# Reading a minibinder interface on a Rhodococcus DUF3263 protein

Let's begin with the surface the binder covers: two helical stretches and the loop between them, on a DUF3263 domain-containing protein from Rhodococcus. Acidic and hydrophobic side chains line one stretch, and an arginine stands on the other.

Here is the target: MDSQDSAILELACRWLPYGGPPPEEILVDFGMAELRFDQQLLKILGSMSSRHLSDVDRIMLQKQLLERRERRRRSNIPVP

And here is the starting minibinder, 78 residues long: DSKELWALAKEILERLGDFFGNGALDDFDTEEMELFKGDLEELQEWFDRAKDNPEGQKRFALALTNFTKRFVEFLAEN

The binder's second helix meets the target's Glu24, Leu27, Ala33 and Arg36. Its third helix runs past Glu25, Val28 and the target backbone at Phe30 and Gly31. Every structure and binding effect we discuss is a prediction, and may be mistaken. Mutations are always in the binder, and each mutant is built on and compared with the incumbent, the best design so far.

## p.Glu32Tyr + p.Asp39Lys + p.Arg70Trp

This triple mutant is predicted to weaken binding drastically, and it has no reliable pose. Binder Glu32 and Asp39 normally form salt bridges with target Arg36, while binder Arg70 hydrogen-bonds to the target's Phe30 and Gly31 backbone. Putting lysine beside an arginine plausibly turns attraction into repulsion, but we cannot apportion the blame.

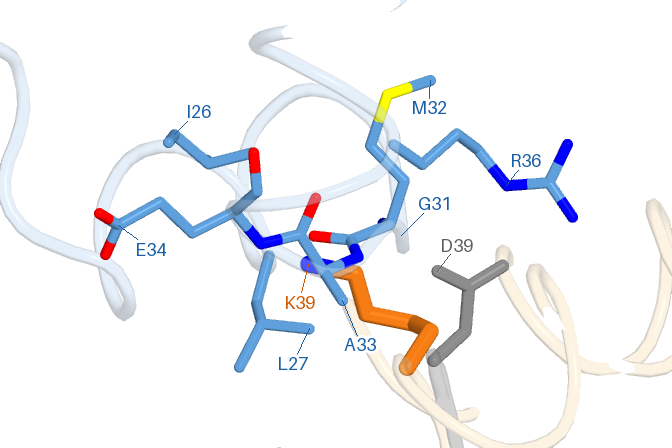
The p.Asp39Lys mutation, laid onto the earlier pose near target Met32, Ala33 and Arg36, with the old side chain gray, the new one orange and target residues blue. Each close-up shows one of several predicted models, with close polar atoms joined by dashes; some don't hold up in repeat predictions, and the text doesn't count them.

## p.Leu35Pro

With proline here, computed binding goes down. The binder's leucine in helix two rests against target Arg36, which proline only grazes. Binder Asn66 picks up contact with target Phe30, but binder Glu32 loses its salt bridge to Arg36. Proline lacks a backbone NH, so it may be distorting the helix.

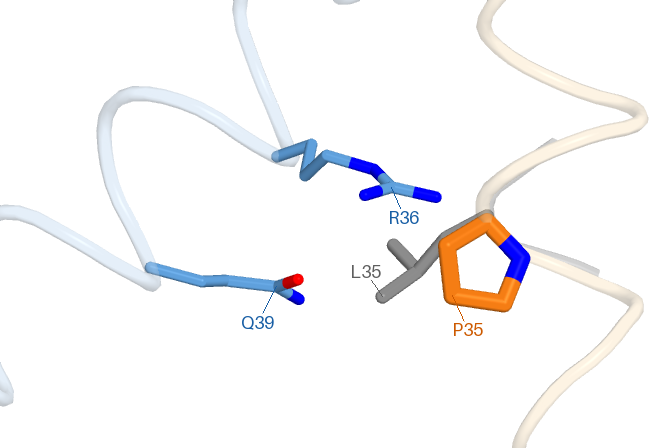
The p.Leu35Pro mutation beside target Arg36 and Gln39.

## p.Asn66Asp

The modelled interaction gets much weaker, and no dependable pose emerges. Binder Asn66, in helix three, hydrogen-bonds to the backbone of target Val28. Aspartate has almost the same shape, but it cannot donate a side-chain hydrogen bond, and it brings negative charge toward target Asp29. Either could explain the loss.

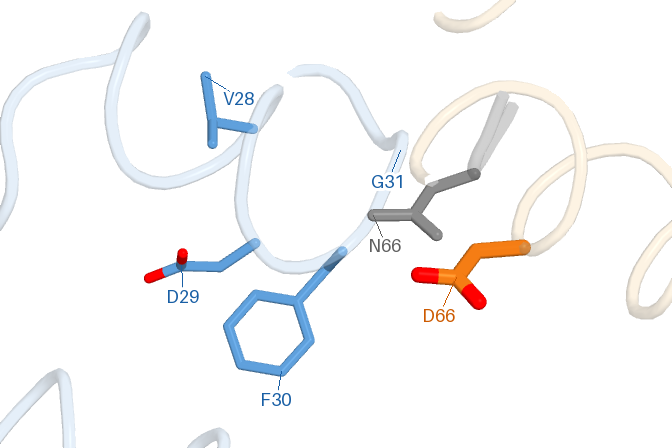
The p.Asn66Asp mutation with target Val28 through Gly31.

## p.Glu42Met + p.Leu62Asn + p.Phe67Tyr

This mutant ranks far lower, with its placement on the target uncertain. In the incumbent, binder Glu42 lies against target Leu27 and Ala33, binder Leu62 against Val28, and binder Phe67 against Gly31. Both contacting helices change at once, so no single cause stands out.

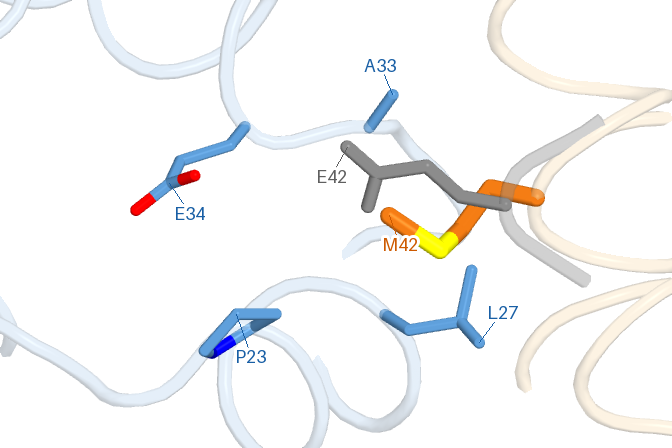
The p.Glu42Met mutation among target Pro23, Leu27, Ala33 and Glu34.

## p.Leu35Ile

Merely swapping leucine for its isomer is predicted to weaken binding severely. The binder's leucine leans on target Arg36; with isoleucine, there is no trustworthy pose to inspect. Branching right beside the backbone may suit this helical position poorly, though the contacts cannot account for so large a drop.

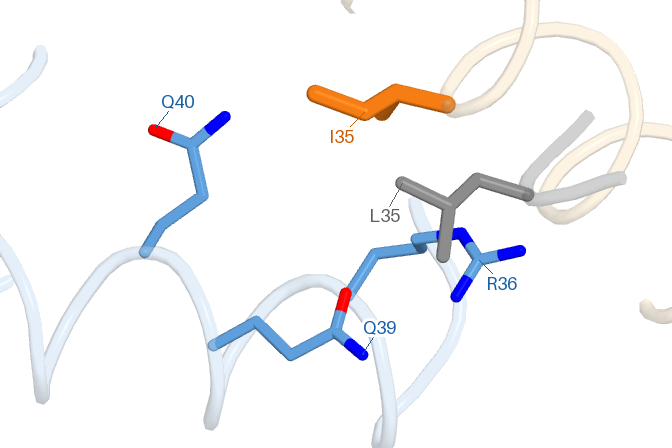
The p.Leu35Ile mutation near target Arg36, Gln39 and Gln40.

## p.Leu62Lys

Predicted binding is essentially unchanged, and the incumbent stays. Lysine touches target Val28 just as leucine does, presumably through its hydrocarbon stem, and binder Asn66 gains a hydrogen bond to the target's Asp29 backbone. This helix-three position seems able to carry a charge.

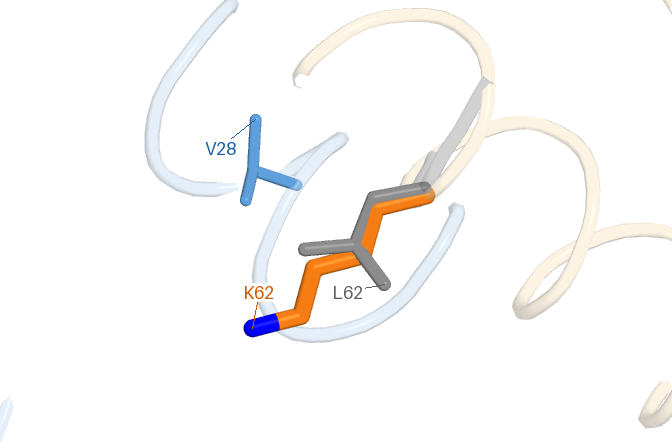
The p.Leu62Lys mutation next to target Val28.

## p.Leu35Trp + p.Asp39Phe + p.Leu62Ala

Computed binding falls steeply, leaving no convincing pose. The binder gives up its leucines against target Arg36 and Val28. It also loses Asp39, which pairs with target Arg36 and hydrogen-bonds to the Ala33 backbone. Phenylalanine can make neither interaction, so it is a suspect, though an unproven one.

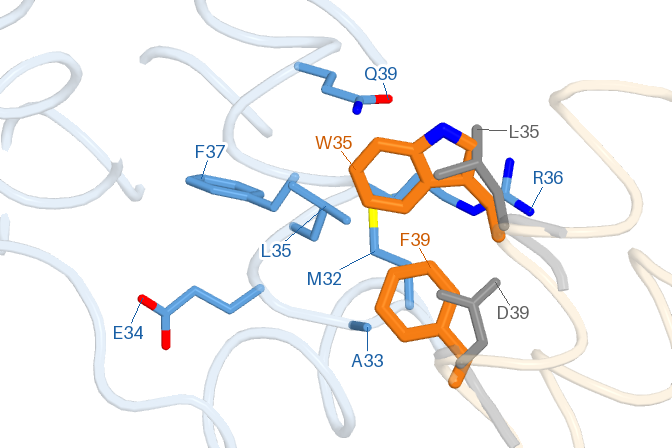
The p.Asp39Phe and p.Leu35Trp mutations, laid onto the earlier pose near target Met32 through Phe37 and Gln39.

## p.Glu42Ala

Here predicted binding is improved, and the mutant becomes the incumbent. Glutamate, in binder helix two, hydrogen-bonds to the backbone of target Glu34 but also sits near that residue's negative charge. Alanine gives up the bond, removes the like-charge pairing and still contacts target Leu27 and Ala33. Apparently, the relief is worth more than the hydrogen bond.

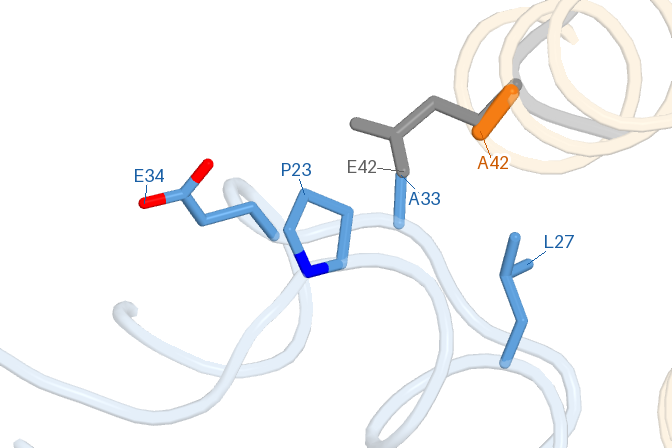
The p.Glu42Ala mutation with target Pro23, Leu27, Ala33 and Glu34.

## p.Asn66Lys

This mutant ranks about level with the incumbent and is not kept. Like asparagine, lysine hydrogen-bonds to the target's Val28 backbone and touches Phe30. It adds packing and a backbone hydrogen bond at target Asp29, while binder Leu62 loses Val28. Notice that both tolerated residues have side-chain hydrogen-bond donors, which aspartate lacks.

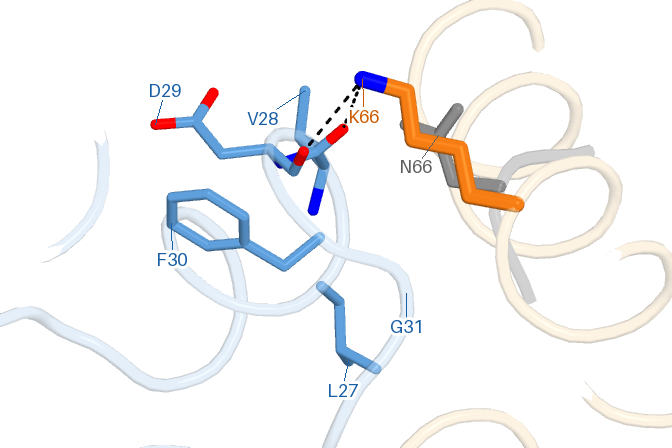
The p.Asn66Lys mutation along target Leu27 through Gly31.

## p.Phe67Tyr

The modelled interaction holds roughly steady, so the incumbent remains. Either ring lies against target Gly31, where the absence of a side chain lets it approach the backbone. The added hydroxyl finds no new target partner. This suggests that tyrosine alone does not explain the earlier triple mutant containing it.

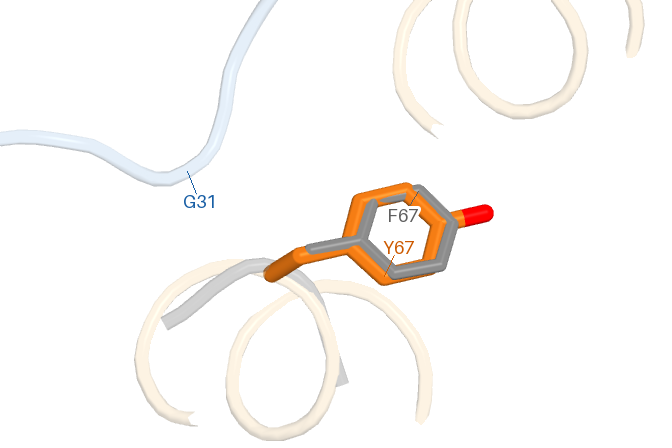
The p.Phe67Tyr mutation against target Gly31.

## p.Leu35Lys

Lysine at this position is predicted to weaken binding. In the current incumbent, binder Leu35 nestles against the target's own Leu35, Arg36 and Gln39. Lysine retains only Arg36. It probably covers this patch less well, and its positive charge is an unpromising neighbour for arginine.

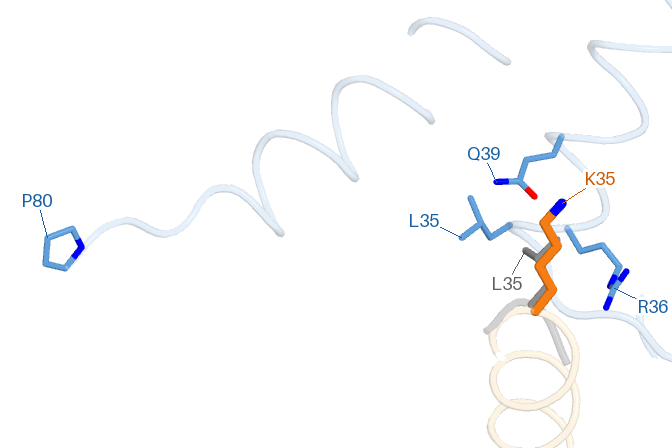
The p.Leu35Lys mutation with target Leu35, Arg36, Gln39 and Pro80.

## p.Trp46Met + p.Gly56Lys + p.Asn66Lys

Computed binding goes up, and all three mutations pass into a new incumbent. Binder Met46 keeps tryptophan's contacts with target Glu24 and Leu27 but lets go of Val28. Binder Lys66 lies against target Asp29 and Phe30, without asparagine's backbone hydrogen bond. Position 56 has no lasting target contact before or after.

Meanwhile, binder Arg59 gains a salt bridge to target Glu24. Perhaps the slimmer methionine makes room, or the added positive charge suits this acidic surface. Lys66 alone makes little difference, and neither other mutation is isolated, so the credit belongs to the combination.

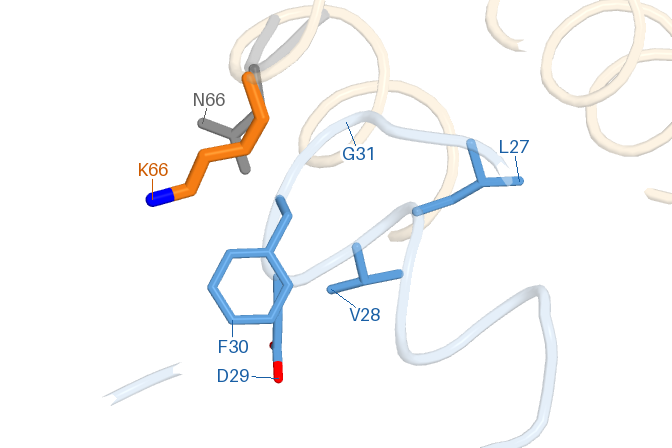
The p.Asn66Lys mutation beside target Leu27 through Gly31.

## p.Asp39Arg + p.Leu62Val + p.Phe67Ile

Predicted binding is sharply reduced, and the pose becomes unreliable. Binder Leu62 by now only brushes target Val28, whereas binder Phe67 still covers Gly31. Arginine replaces the aspartate paired with target Arg36, so repulsion is a reasonable guess, although losing the aromatic ring may also matter.

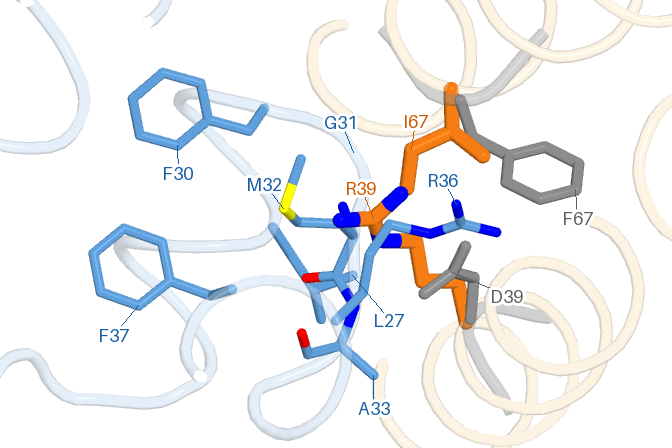
The p.Asp39Arg and p.Phe67Ile mutations, laid onto the earlier pose near target Gly31, Met32, Ala33 and Arg36.

## p.Asp39Tyr

On its own, this mutation makes the modelled interaction far weaker, with no settled pose. Now position 39 is isolated. The binder's aspartate fits against target Met32, hydrogen-bonds to the Ala33 backbone and balances the charge of Arg36. A large neutral ring seems a poor substitute for that compact carboxylate.

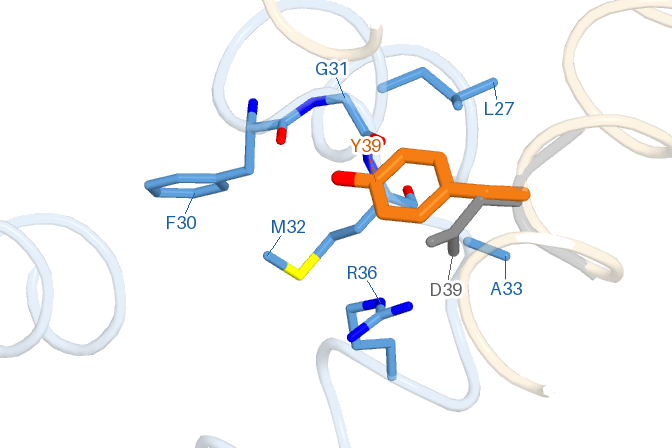
The p.Asp39Tyr mutation, laid onto the earlier pose near target Met32, Ala33 and Arg36.

## p.Ala42Leu

The leucine mutant ranks much lower. Yet it keeps alanine's contacts with target Leu27 and Ala33 and even reaches Pro23, so the contacts do not explain the result. One possibility is that branched, hydrophobic bulk crowds a spot that the more flexible glutamate can bend away from.

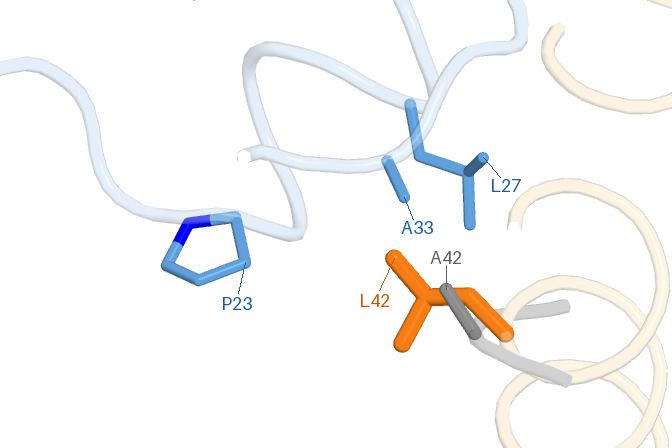
The p.Ala42Leu mutation among target Pro23, Leu27 and Ala33.

## p.Leu35Phe + p.Gly38Met + p.Arg59Lys

Computed binding hardly moves, and we keep the incumbent. Binder Phe35 preserves leucine's contacts and adds target Pro80. Where glycine only skims target Ala33, binder Met38 reaches target Leu35, Pro78 and Pro80; binder Glu34 also meets Pro80. Binder Lys59, however, keeps Val28 but loses arginine's salt bridges to target Glu24 and Glu25. Gains and losses may be cancelling.

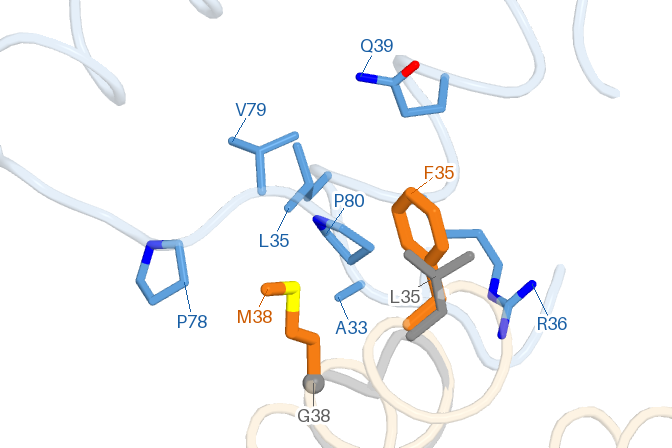
The p.Leu35Phe and p.Gly38Met mutations near target Leu35, Arg36, Gln39, Pro78 and Pro80.

## p.Phe36Leu + p.Leu43Phe + p.Arg59Met

Together these are predicted to weaken binding. Binder Leu36 scarcely reaches target Arg36, which phenylalanine rests on, while binder Phe43 extends from target Leu27 to Gly31. Binder Met59 keeps Val28 but cannot form salt bridges with target Glu24 and Glu25.

Helix three also rearranges its contacts. Binder Lys56 pairs with target Glu24, and Phe60 meets Glu24 and Leu27, but binder Ala63, Phe67 and Arg70 lose their holds on target Leu27, Gly31 and Phe30, respectively. That shift may be costly, though we cannot assign it to one mutation.

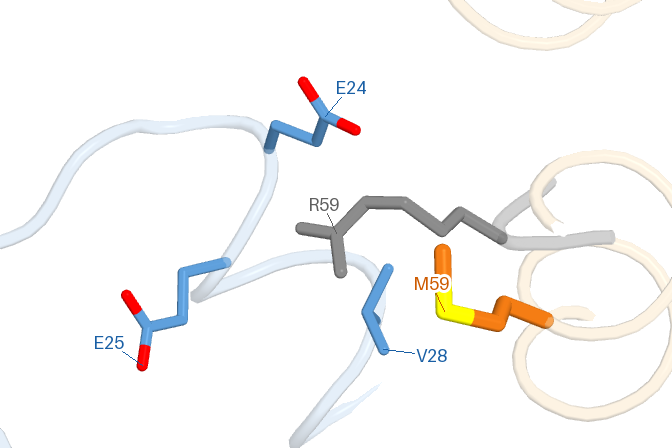
The p.Arg59Met mutation with target Glu24, Glu25 and Val28.

## p.Asp39Ile + p.Arg59Asn + p.Ala63Phe

Predicted binding is greatly reduced, with no credible pose. The binder surrenders the charges that pair with target Arg36, Glu24 and Glu25, and puts a large ring where Ala63 meets target Leu27. Losing Asp39 fits the earlier pattern, but any of these changes could contribute.

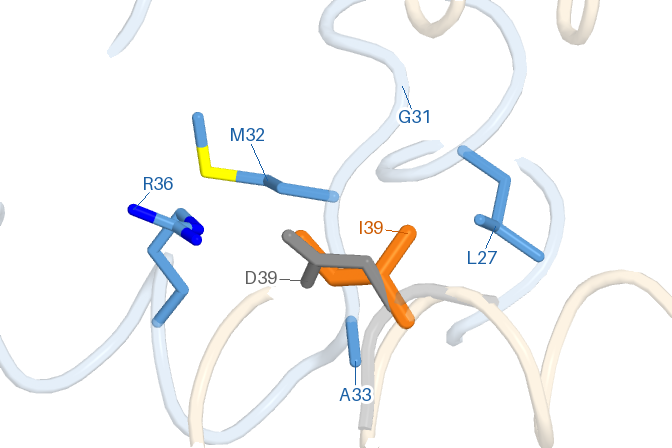
The p.Asp39Ile mutation, laid onto the earlier pose near target Met32, Ala33 and Arg36.

## p.Glu32Asp + p.Met46Arg + p.Arg49Tyr

The modelled interaction gets weaker. The shorter binder Asp32 loses the salt bridge to target Arg36. Binder Arg46 keeps methionine's contacts with target Glu24 and Leu27, while Tyr49 loses arginine's faint touch on Glu24. Binder Lys66 gains a hydrogen bond to the target's Asp29 backbone, but binder Arg59 parts from Glu24 and Phe67 from Gly31. The missing salt bridges offer a plausible explanation, without singling out a mutation.

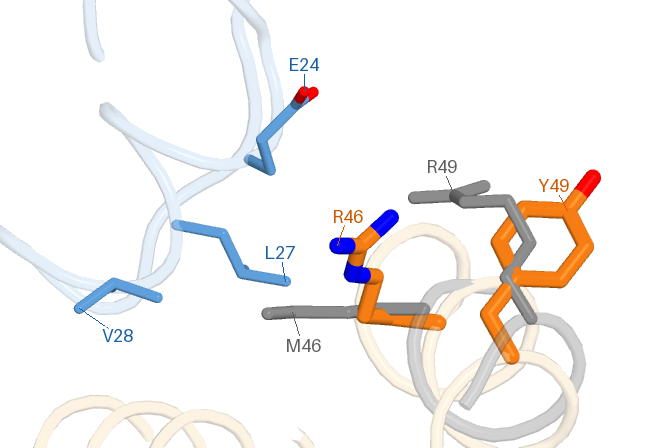
The p.Met46Arg and p.Arg49Tyr mutations near target Glu24, Leu27 and Val28.

## What this target wants from a binder

The best design carries p.Glu42Ala + p.Trp46Met + p.Gly56Lys + p.Asn66Lys. It ranks higher than the start, and its interface is confidently predicted.

Its sequence is: DSKELWALAKEILERLGDFFGNGALDDFDTEEMELFKGDLEALQEMFDRAKDNPEKQKRFALALTKFTKRFVEFLAEN

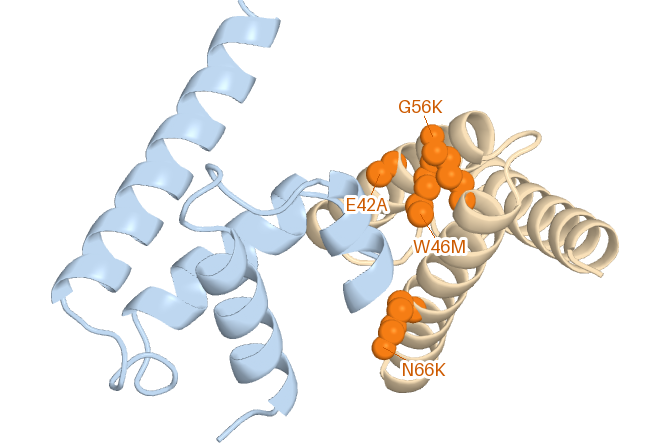
The final complex, with the target pale blue, the binder pale orange and side chains that differ from the start as orange spheres.

Around target Arg36, the predictions favor acidic partners, above all binder Asp39, supported by Glu32. Every mutant lacking Asp39 fares far worse, although only tyrosine is tested alone. Beside them, binder position 35 suits leucine, and perhaps phenylalanine.

Over target Leu27, they favor alanine at binder position 42, with Leu43, Met46 and Ala63 completing the hydrophobic contact. Along the acidic stretch, they favor binder Arg59 facing target Glu24 and Glu25, and lysine or asparagine at binder position 66. At the target's loop, phenylalanine or tyrosine at binder position 67 covers Gly31, while binder Arg70 holds the backbone.

The predictions argue against proline, isoleucine or lysine at binder position 35, leucine at 42 and aspartate at 66. On this surface, they tend to reward matched charges and side chains that fit, and extra contact alone is no guarantee of a gain.